Reading a nanobody interface on a carrier domain, one edit at a time

The target is a carrier domain-containing protein, and the chain shown may be one domain of it: MTERDTALPAIDPALRERMVEGICALLPHVLKREVTGATADTTLMEALGMSSTSGLELILELEERLDLEISVEELGRDDFGTVGTLADYVAGNLLPEA
The binder is a nanobody, a single antibody domain that meets its target through three loops, CDR1, CDR2 and CDR3: QVQLVESGGGSVQAGGSLRLSCAASGSTISTYRMAWFRQAPGKGREGVAVIFSSARYADAVKGRFTISQDNAKNTLYLQMNSLKPEDTAMYYCAAVDPFGVPPNSLAPEDFDYWGQGTQVTVSS

Residues are numbered sequentially along each chain as shown, not by an antibody scheme. Both the structures and the outcomes discussed here are computed, not measured, so whether any of these designs really binds is unknown.

The site on the target combines two kinds of surface. Its helices supply a greasy patch, including L15, M19, G22, L26, L62 and L66, with the basic residues R18 and R65 close by. Its loops supply acidic residues, D67 and E69, together with the greasy L94 and L95; E64, also acidic, sits at the end of a helix.

In the starting model, CDR1 of the binder places T31 against target A14 and L15 and hydrogen-bonds it to target R18, while binder R33 hydrogen-bonds to the backbone of target R65. In CDR2, F52 and S53 touch target L94, F52 also touches L66, and S54 and R56 both engage target D67. In CDR3, F99 lies among target M19, G22, L62 and L66, and P103 rests against target E64 and D67. Each design below changes the current lead, the best design so far, and replaces it only if it ranks higher.

The first design carries a single CDR2 edit, S54R. It is superior by the score and becomes the current lead. Binder S54 makes one hydrogen bond to target D67; R54 forms salt bridges with both D67 and E69 and also touches E97. A likely reason is charge: a positive side chain suits this acidic corner.

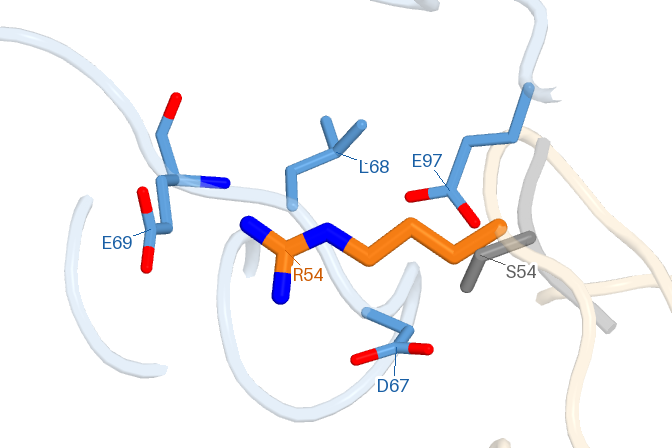
Close-up of S54R beside target D67, L68, E69 and E97, with the old side chain in gray, the new one in orange and the target's residues in blue. Throughout, dashed lines are the polar contacts of just the one model drawn; the text goes by what most predictions agree on, which may be fewer bonds.

The next design combines S30Y/S53W/F99N, one edit in each loop. Predicted affinity decreases sharply, and the lead stays in place. In the lead, binder S30 hydrogen-bonds to target D12, S53 touches L94, and F99 sits among M19, G22, L62, R65 and L66. With the edits, the model no longer places the binder reliably. Asparagine's polar side chain is probably a poor match for the greasy surroundings of F99, but the three edits cannot be separated.

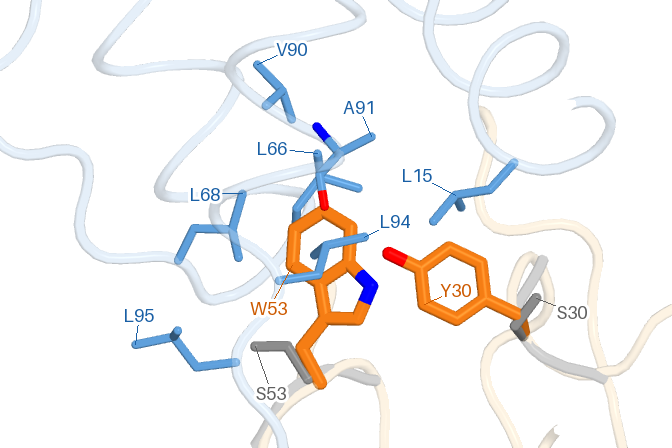
S53W and S30Y, laid onto the earlier design's pose, near target L15, L66, L68, V90, A91, L94 and L95.

Now consider S30V/R33W/F52R, two edits in CDR1 and one in CDR2. This design ranks far lower, so it is set aside. The lead's S30 bond to target D12, its R33 bond to the backbone of R65, and the contact of F52 with L66 and L94 can no longer be read from a trustworthy model. One plausible factor is F52R, which sets a charged side chain against two leucines; the other edits may matter as much.

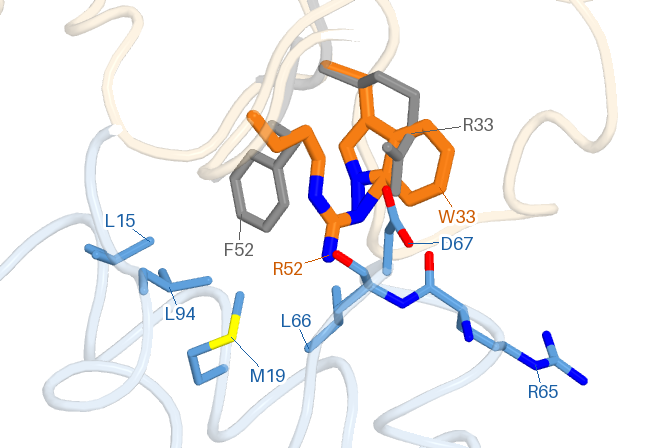
F52R and R33W, laid onto the earlier design's pose, near target L15, M19, R65, L66, D67 and L94.

A smaller change follows in CDR2: S53T alone. Predicted binding is reduced, and the edit is not kept. Locally, the threonine seems to gain: it still touches target L94, adds L68, and hydrogen-bonds to the backbone of L66. Elsewhere the binder loses the S30 bond to target D12, the R54 contact with E69 and the F99 contact with R65. Those losses may outweigh the local gain, though the contacts do not show why a threonine would cause them.

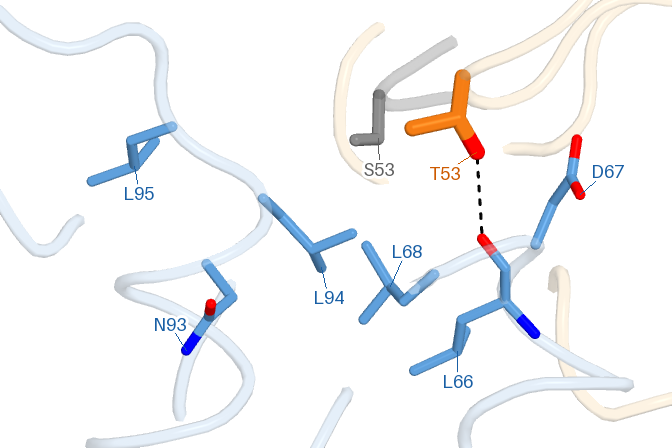
S53T near target L66, D67, L68, N93, L94 and L95.

The next design carries S30V/S53A/R56P/D97Y, spread over all three loops. The modelled interaction gets much weaker, and the lead is unchanged. Before the edits, binder R56 pairs with target D67 and D97 pairs with target R18, each joining opposite charges. Proline and tyrosine carry no charge to replace them, which may contribute. The new pose is too uncertain to read, and four edits at once leave the cause open.

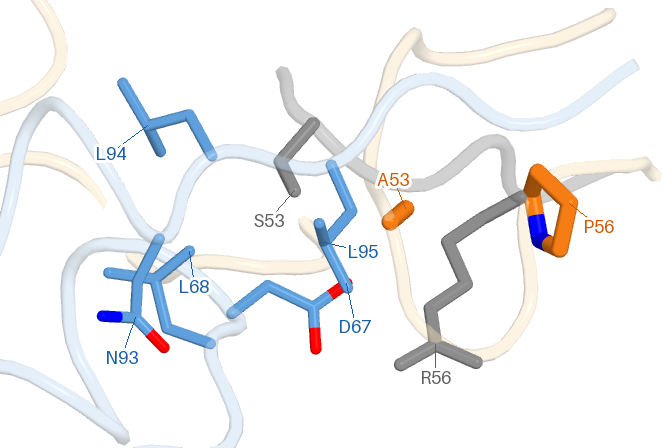
S53A and R56P, laid onto the earlier design's pose, near target D67, L68, N93, L94 and L95.

Here the edits are T31L/S53I/R54L/F99Y, mostly toward greasier side chains. The design is far inferior by the score and is dropped. The lead's T31 touches target A14, L15 and R18, R54 holds D67 and E69, and F99 fills the greasy patch; none of these contacts can be confirmed in the new model. Tyrosine keeps an aromatic ring but brings a polar hydroxyl to the patch, a possible cost that this mixed design cannot isolate.

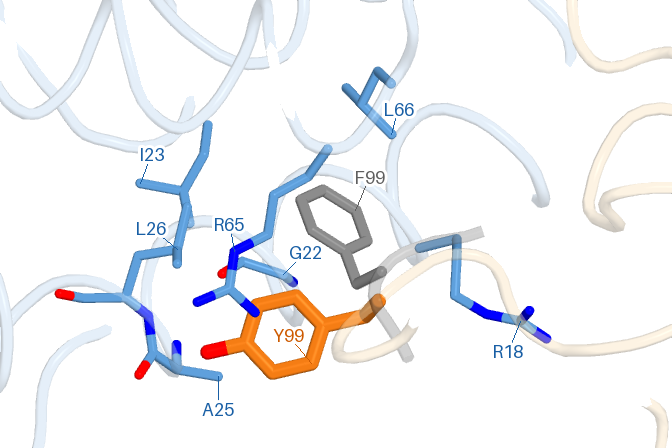
F99Y, laid onto the earlier design's pose, near target R18, G22, I23, A25, L26, R65 and L66.

Next come R54K/P103G/N104G, one edit in CDR2 and two in CDR3. Predicted binding is unchanged, and the lead remains as it was. K54 touches target D67 but loses the salt bridges R54 made with D67 and E69. G103 gives up the proline's contacts with R65 and D67, yet its backbone hydrogen-bonds to the backbone of E64. The D97 salt bridge with target R18 also disappears. Gains and losses may offset one another, but the contacts do not settle it.

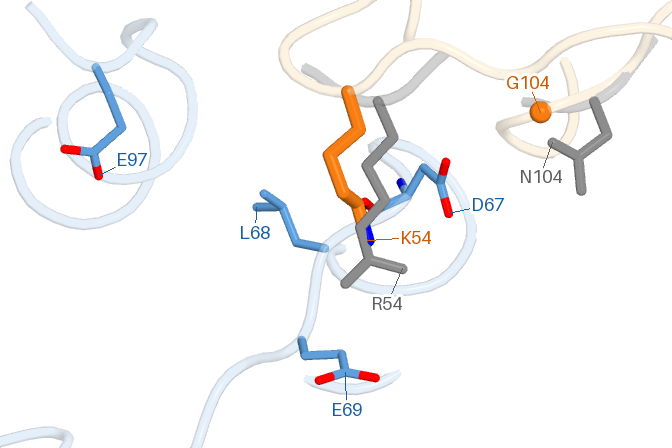
R54K and N104G near target D67, L68, E69 and E97.

The following design takes Y32W/S53N/N104R, one edit per loop. It ranks higher and becomes the current lead. W32 now touches target R18, where Y32 has no lasting contact. N53 keeps the touch on L94 and hydrogen-bonds to the backbone of D67, while R104 forms a salt bridge with D67. In exchange, R54 loses its contacts with D67 and E69. The added polar and charged contacts plausibly help, but credit belongs to the group.

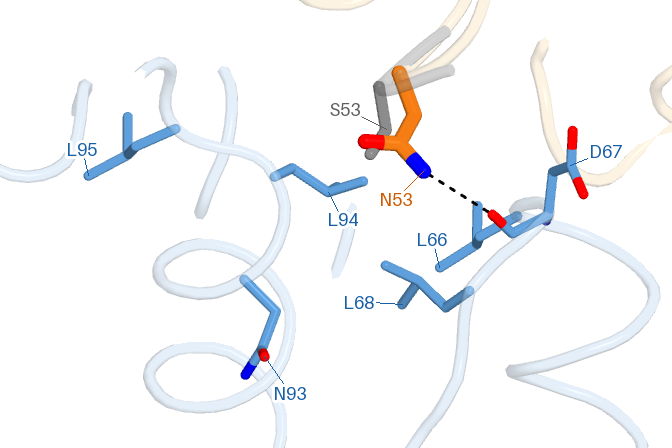
S53N near target L66, D67, L68, N93, L94 and L95.

A single CDR3 edit comes next, F99M. Predicted affinity decreases sharply, and F99 stays. In the lead, F99 reaches target M19, G22, L26, L62, R65 and L66, and its backbone hydrogen-bonds to R65. The methionine version yields no dependable placement. Because this edit stands alone, the drop can be assigned to it. Methionine is greasy but not aromatic, so greasiness alone seems not to be enough here.

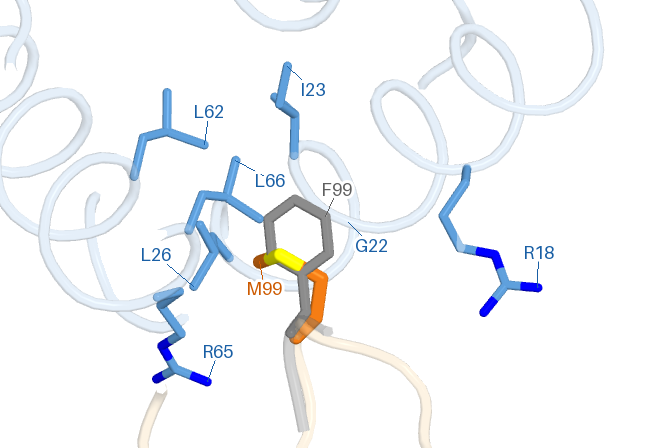
F99M, laid onto the earlier design's pose, near target R18, G22, I23, L26, L62, R65 and L66.

Now the edits are R56H/G100K/P103A. Predicted binding is improved, and this design is the new current lead. By this stage R56 has no lasting target contact; H56 hydrogen-bonds to target D67. A103 keeps the contact with D67 and adds a backbone-to-backbone hydrogen bond with E64, while K100 only grazes R65. R54 also regains contact with D67. The extra polar contacts are a reasonable explanation, though the edits are not tested singly.

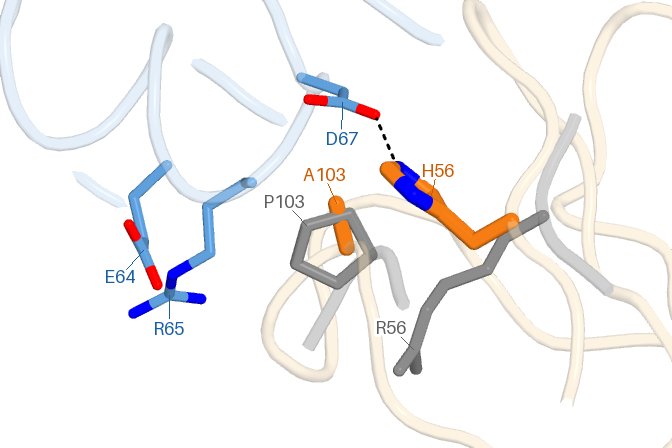
P103A and R56H near target E64, R65 and D67.

Four CDR3 edits follow together: V101T/P102R/R104G/E109G. The modelled interaction gets stronger, and all four are carried forward. The clearest change is at position 102, where proline merely brushes target E64 and arginine forms a salt bridge with it. T101 grazes R65 much as V101 did, and positions 104 and 109 have no lasting target contact before or after. Opposite charges at R102 and E64 may help, but no single edit earns the credit.

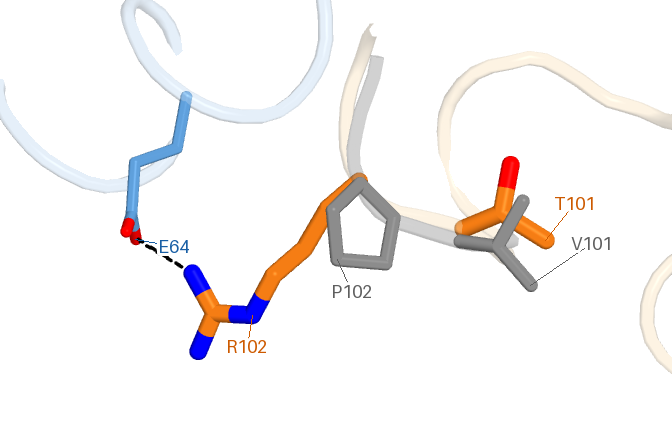
P102R and V101T near target E64.

In CDR1, T31V is tested alone. By the score, it is neither superior nor inferior in any meaningful way, and T31 is retained. V31 still touches target A14 and L15, adds R18, and keeps the backbone hydrogen bond to R18. What goes is the side chain's own hydrogen bond to R18, along with the W32 contact there. The similar size of the two side chains may explain why so little changes.

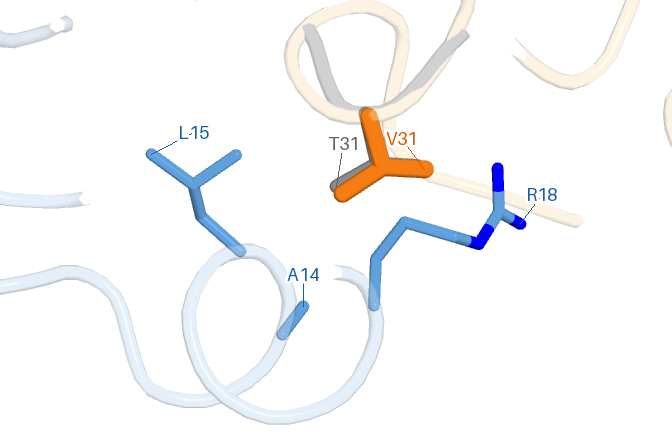
T31V near target A14, L15 and R18.

The next design carries T28R/R54L/F99I. It ranks far lower and is not kept. In the lead, T28 only grazes target D12 and A14, R54 pairs with E69, and F99 spans R18, M19, G22, L26, L62 and L66. No reliable pose replaces this arrangement. Isoleucine is greasy but lacks an aromatic ring, a plausible weakness at position 99, although two other edits accompany it.

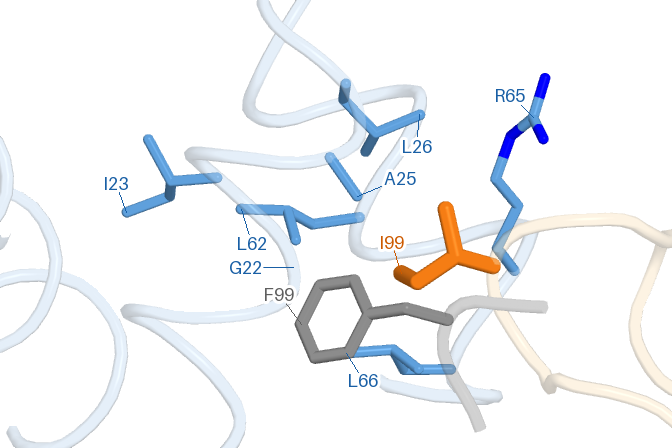
F99I near target G22, I23, A25, L26, L62, R65 and L66.

CDR2 is next, with R54N alone. Predicted affinity holds level, and the lead does not change. N54 gives up the salt bridge with target E69 but hydrogen-bonds to both the side chain and the backbone of D67. A short polar side chain can apparently replace a long charged one here, probably because hydrogen bonds make up for the lost charge pair.

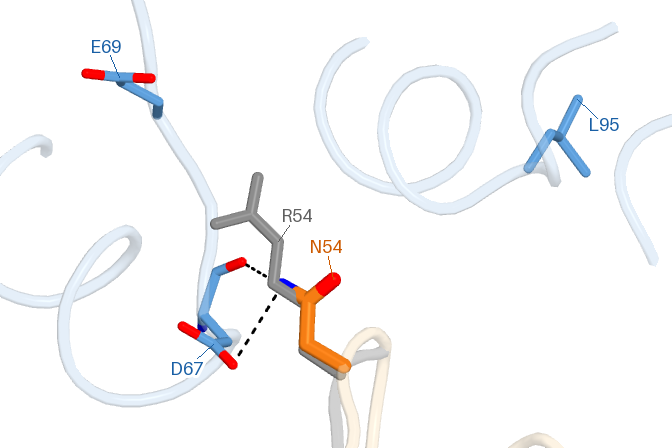
R54N near target D67, E69 and L95.

Now N53T/R54K/R102P change two CDR2 positions and one in CDR3. The design is far inferior by the score and goes no further. T53 keeps hydrogen bonds to the backbone of target L66 and D67 but loses the one to L95. K54 touches D67 without the E69 salt bridge, and P102 loses E64 altogether. Fewer polar contacts may contribute, yet much of the interface remains, so the contacts do not fully explain so large a drop.

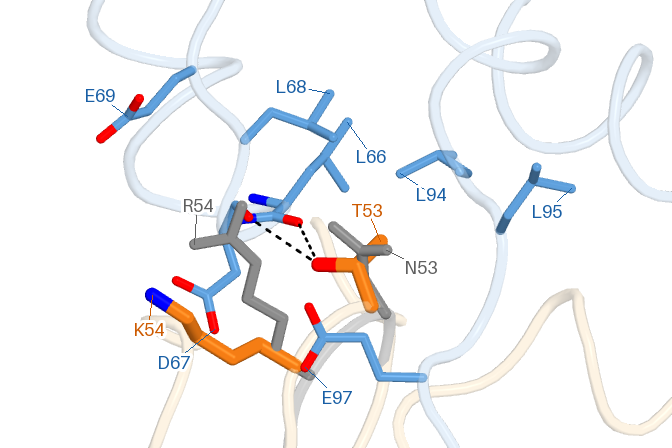
N53T and R54K near target L66, D67, L68, E69, L94, L95 and E97.

R54L is the next edit, again alone. Predicted binding is unchanged, and R54 stays in the lead. Leucine still touches target D67 but cannot form the salt bridge with E69, and the R102 salt bridge with E64 is also absent from this model. The charge at position 54 therefore seems dispensable in this version of the binder, even though S54R came with a gain in the original one.

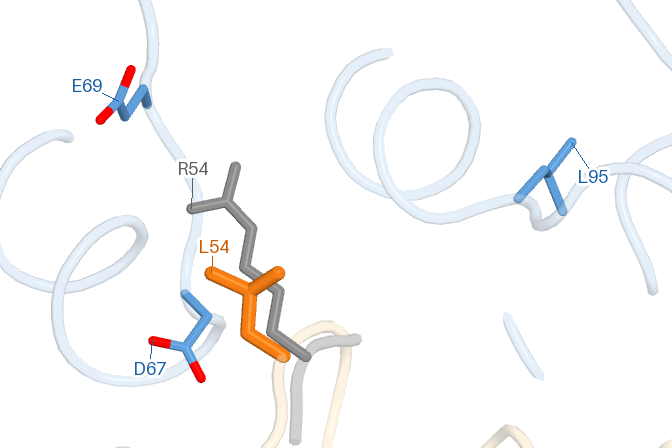
R54L near target D67, E69 and L95.

The next design joins T31I/F99L/R102G. Predicted affinity decreases sharply, and the lead survives. T31's bonds to target R18, F99's broad greasy contact and R102's salt bridge with E64 all lose a dependable model. Leucine, like isoleucine, is greasy without being aromatic, which may be the main problem, but the other two edits cannot be excluded.

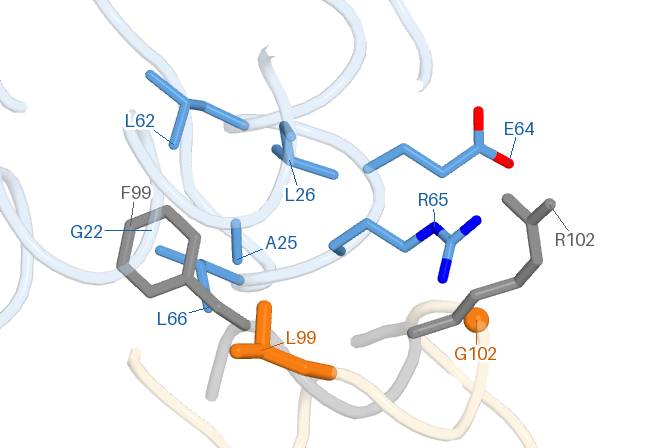
F99L and R102G near target G22, A25, L26, L62, E64, R65 and L66.

Position 102 is then changed alone, by R102I. The design ranks level with the lead and does not replace it. I102 still touches target E64 but has no charge with which to form a salt bridge. The remaining contact may be enough, so the R102 salt bridge looks helpful at most, not essential.

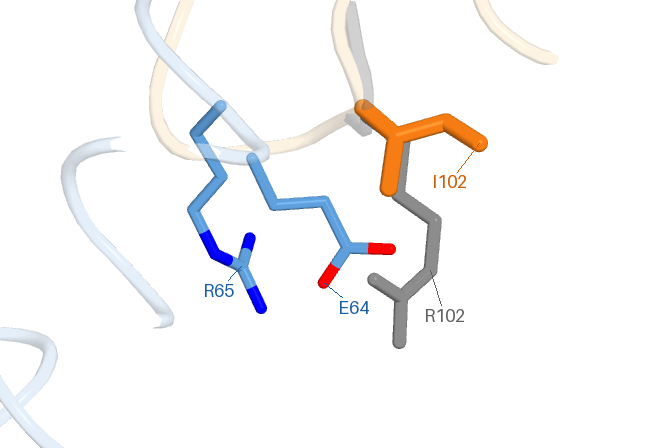
R102I near target E64 and R65.

The last design carries S30T/R54K/F99T. The modelled interaction gets much weaker, and the edits are discarded. S30 only grazes target D12 and L15 in the lead, while F99 fills the greasy patch; the edited binder has no trustworthy placement. Threonine is smaller and more polar than phenylalanine, so it probably fills that patch poorly, with the usual caution about edits made together.

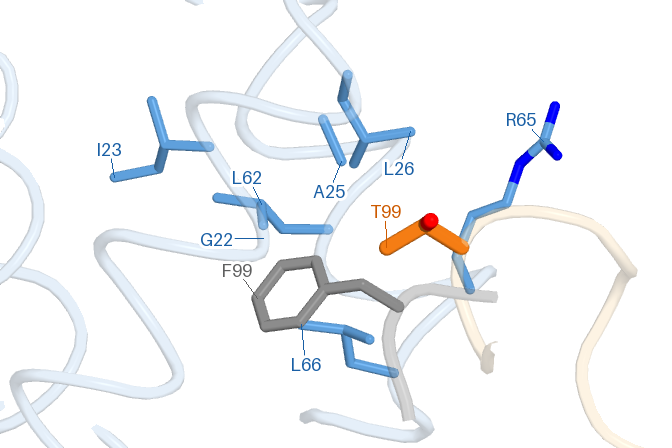
F99T near target G22, I23, A25, L26, L62, R65 and L66.

The best design overall is therefore the one that gained V101T/P102R/R104G/E109G, built on the earlier accepted edits. It ranks far higher than the starting design, and its interface is modelled with confidence: QVQLVESGGGSVQAGGSLRLSCAASGSTISTWRMAWFRQAPGKGREGVAVIFNRAHYADAVKGRFTISQDNAKNTLYLQMNSLKPEDTAMYYCAAVDPFKTRAGSLAPGDFDYWGQGTQVTVSS

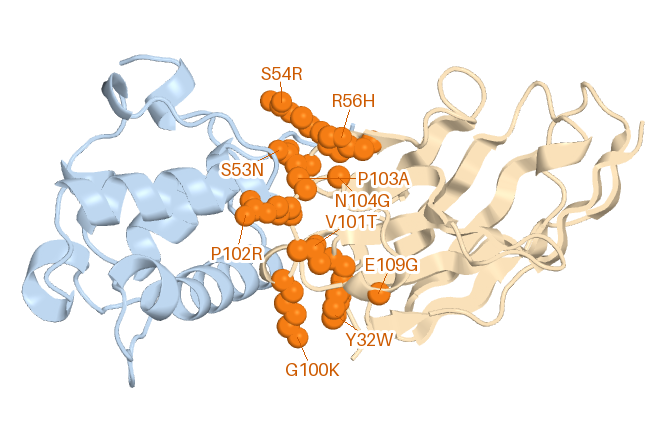
The whole final complex, with the target in pale blue, the binder in pale orange, and the side chains that differ from the start as orange spheres.

What does this target want from a binder? Above all, the predictions favor phenylalanine at binder position 99, set into the greasy patch formed by target M19, G22, L26, L62 and L66. Methionine fails there on its own, and every design with asparagine, tyrosine, isoleucine, leucine or threonine there also falls sharply, though always alongside other edits. The safest advice is to leave F99 alone.

Around that anchor, the predictions favor polar partners for the acidic rim. At position 53, asparagine belongs to a successful group and hydrogen-bonds to the backbone of target L66, D67 and L95; threonine in place of the original serine is predicted to be worse. H56 bonds to target D67, and A103 pairs with E64 through its backbone, but both arrived in a group, so their separate value is unproven.

Other positions are more forgiving. Arginine at 54 helps the original binder, yet asparagine and leucine do as well in the final one. At 102, isoleucine matches arginine, and at 31, valine matches threonine. A visible salt bridge or hydrogen bond is thus no guarantee of a predicted gain.

Binder R33, F52 and D97 also hold steady contacts: R33 with the backbone of target R65, F52 with L66 and L94, and D97 with R18. They were changed only within groups that failed, so keeping them is prudent, not proven. Avoid giving up the aromatic anchor, and be wary of changing several contact positions at once: when such a design fails, it seldom reveals which edit was to blame.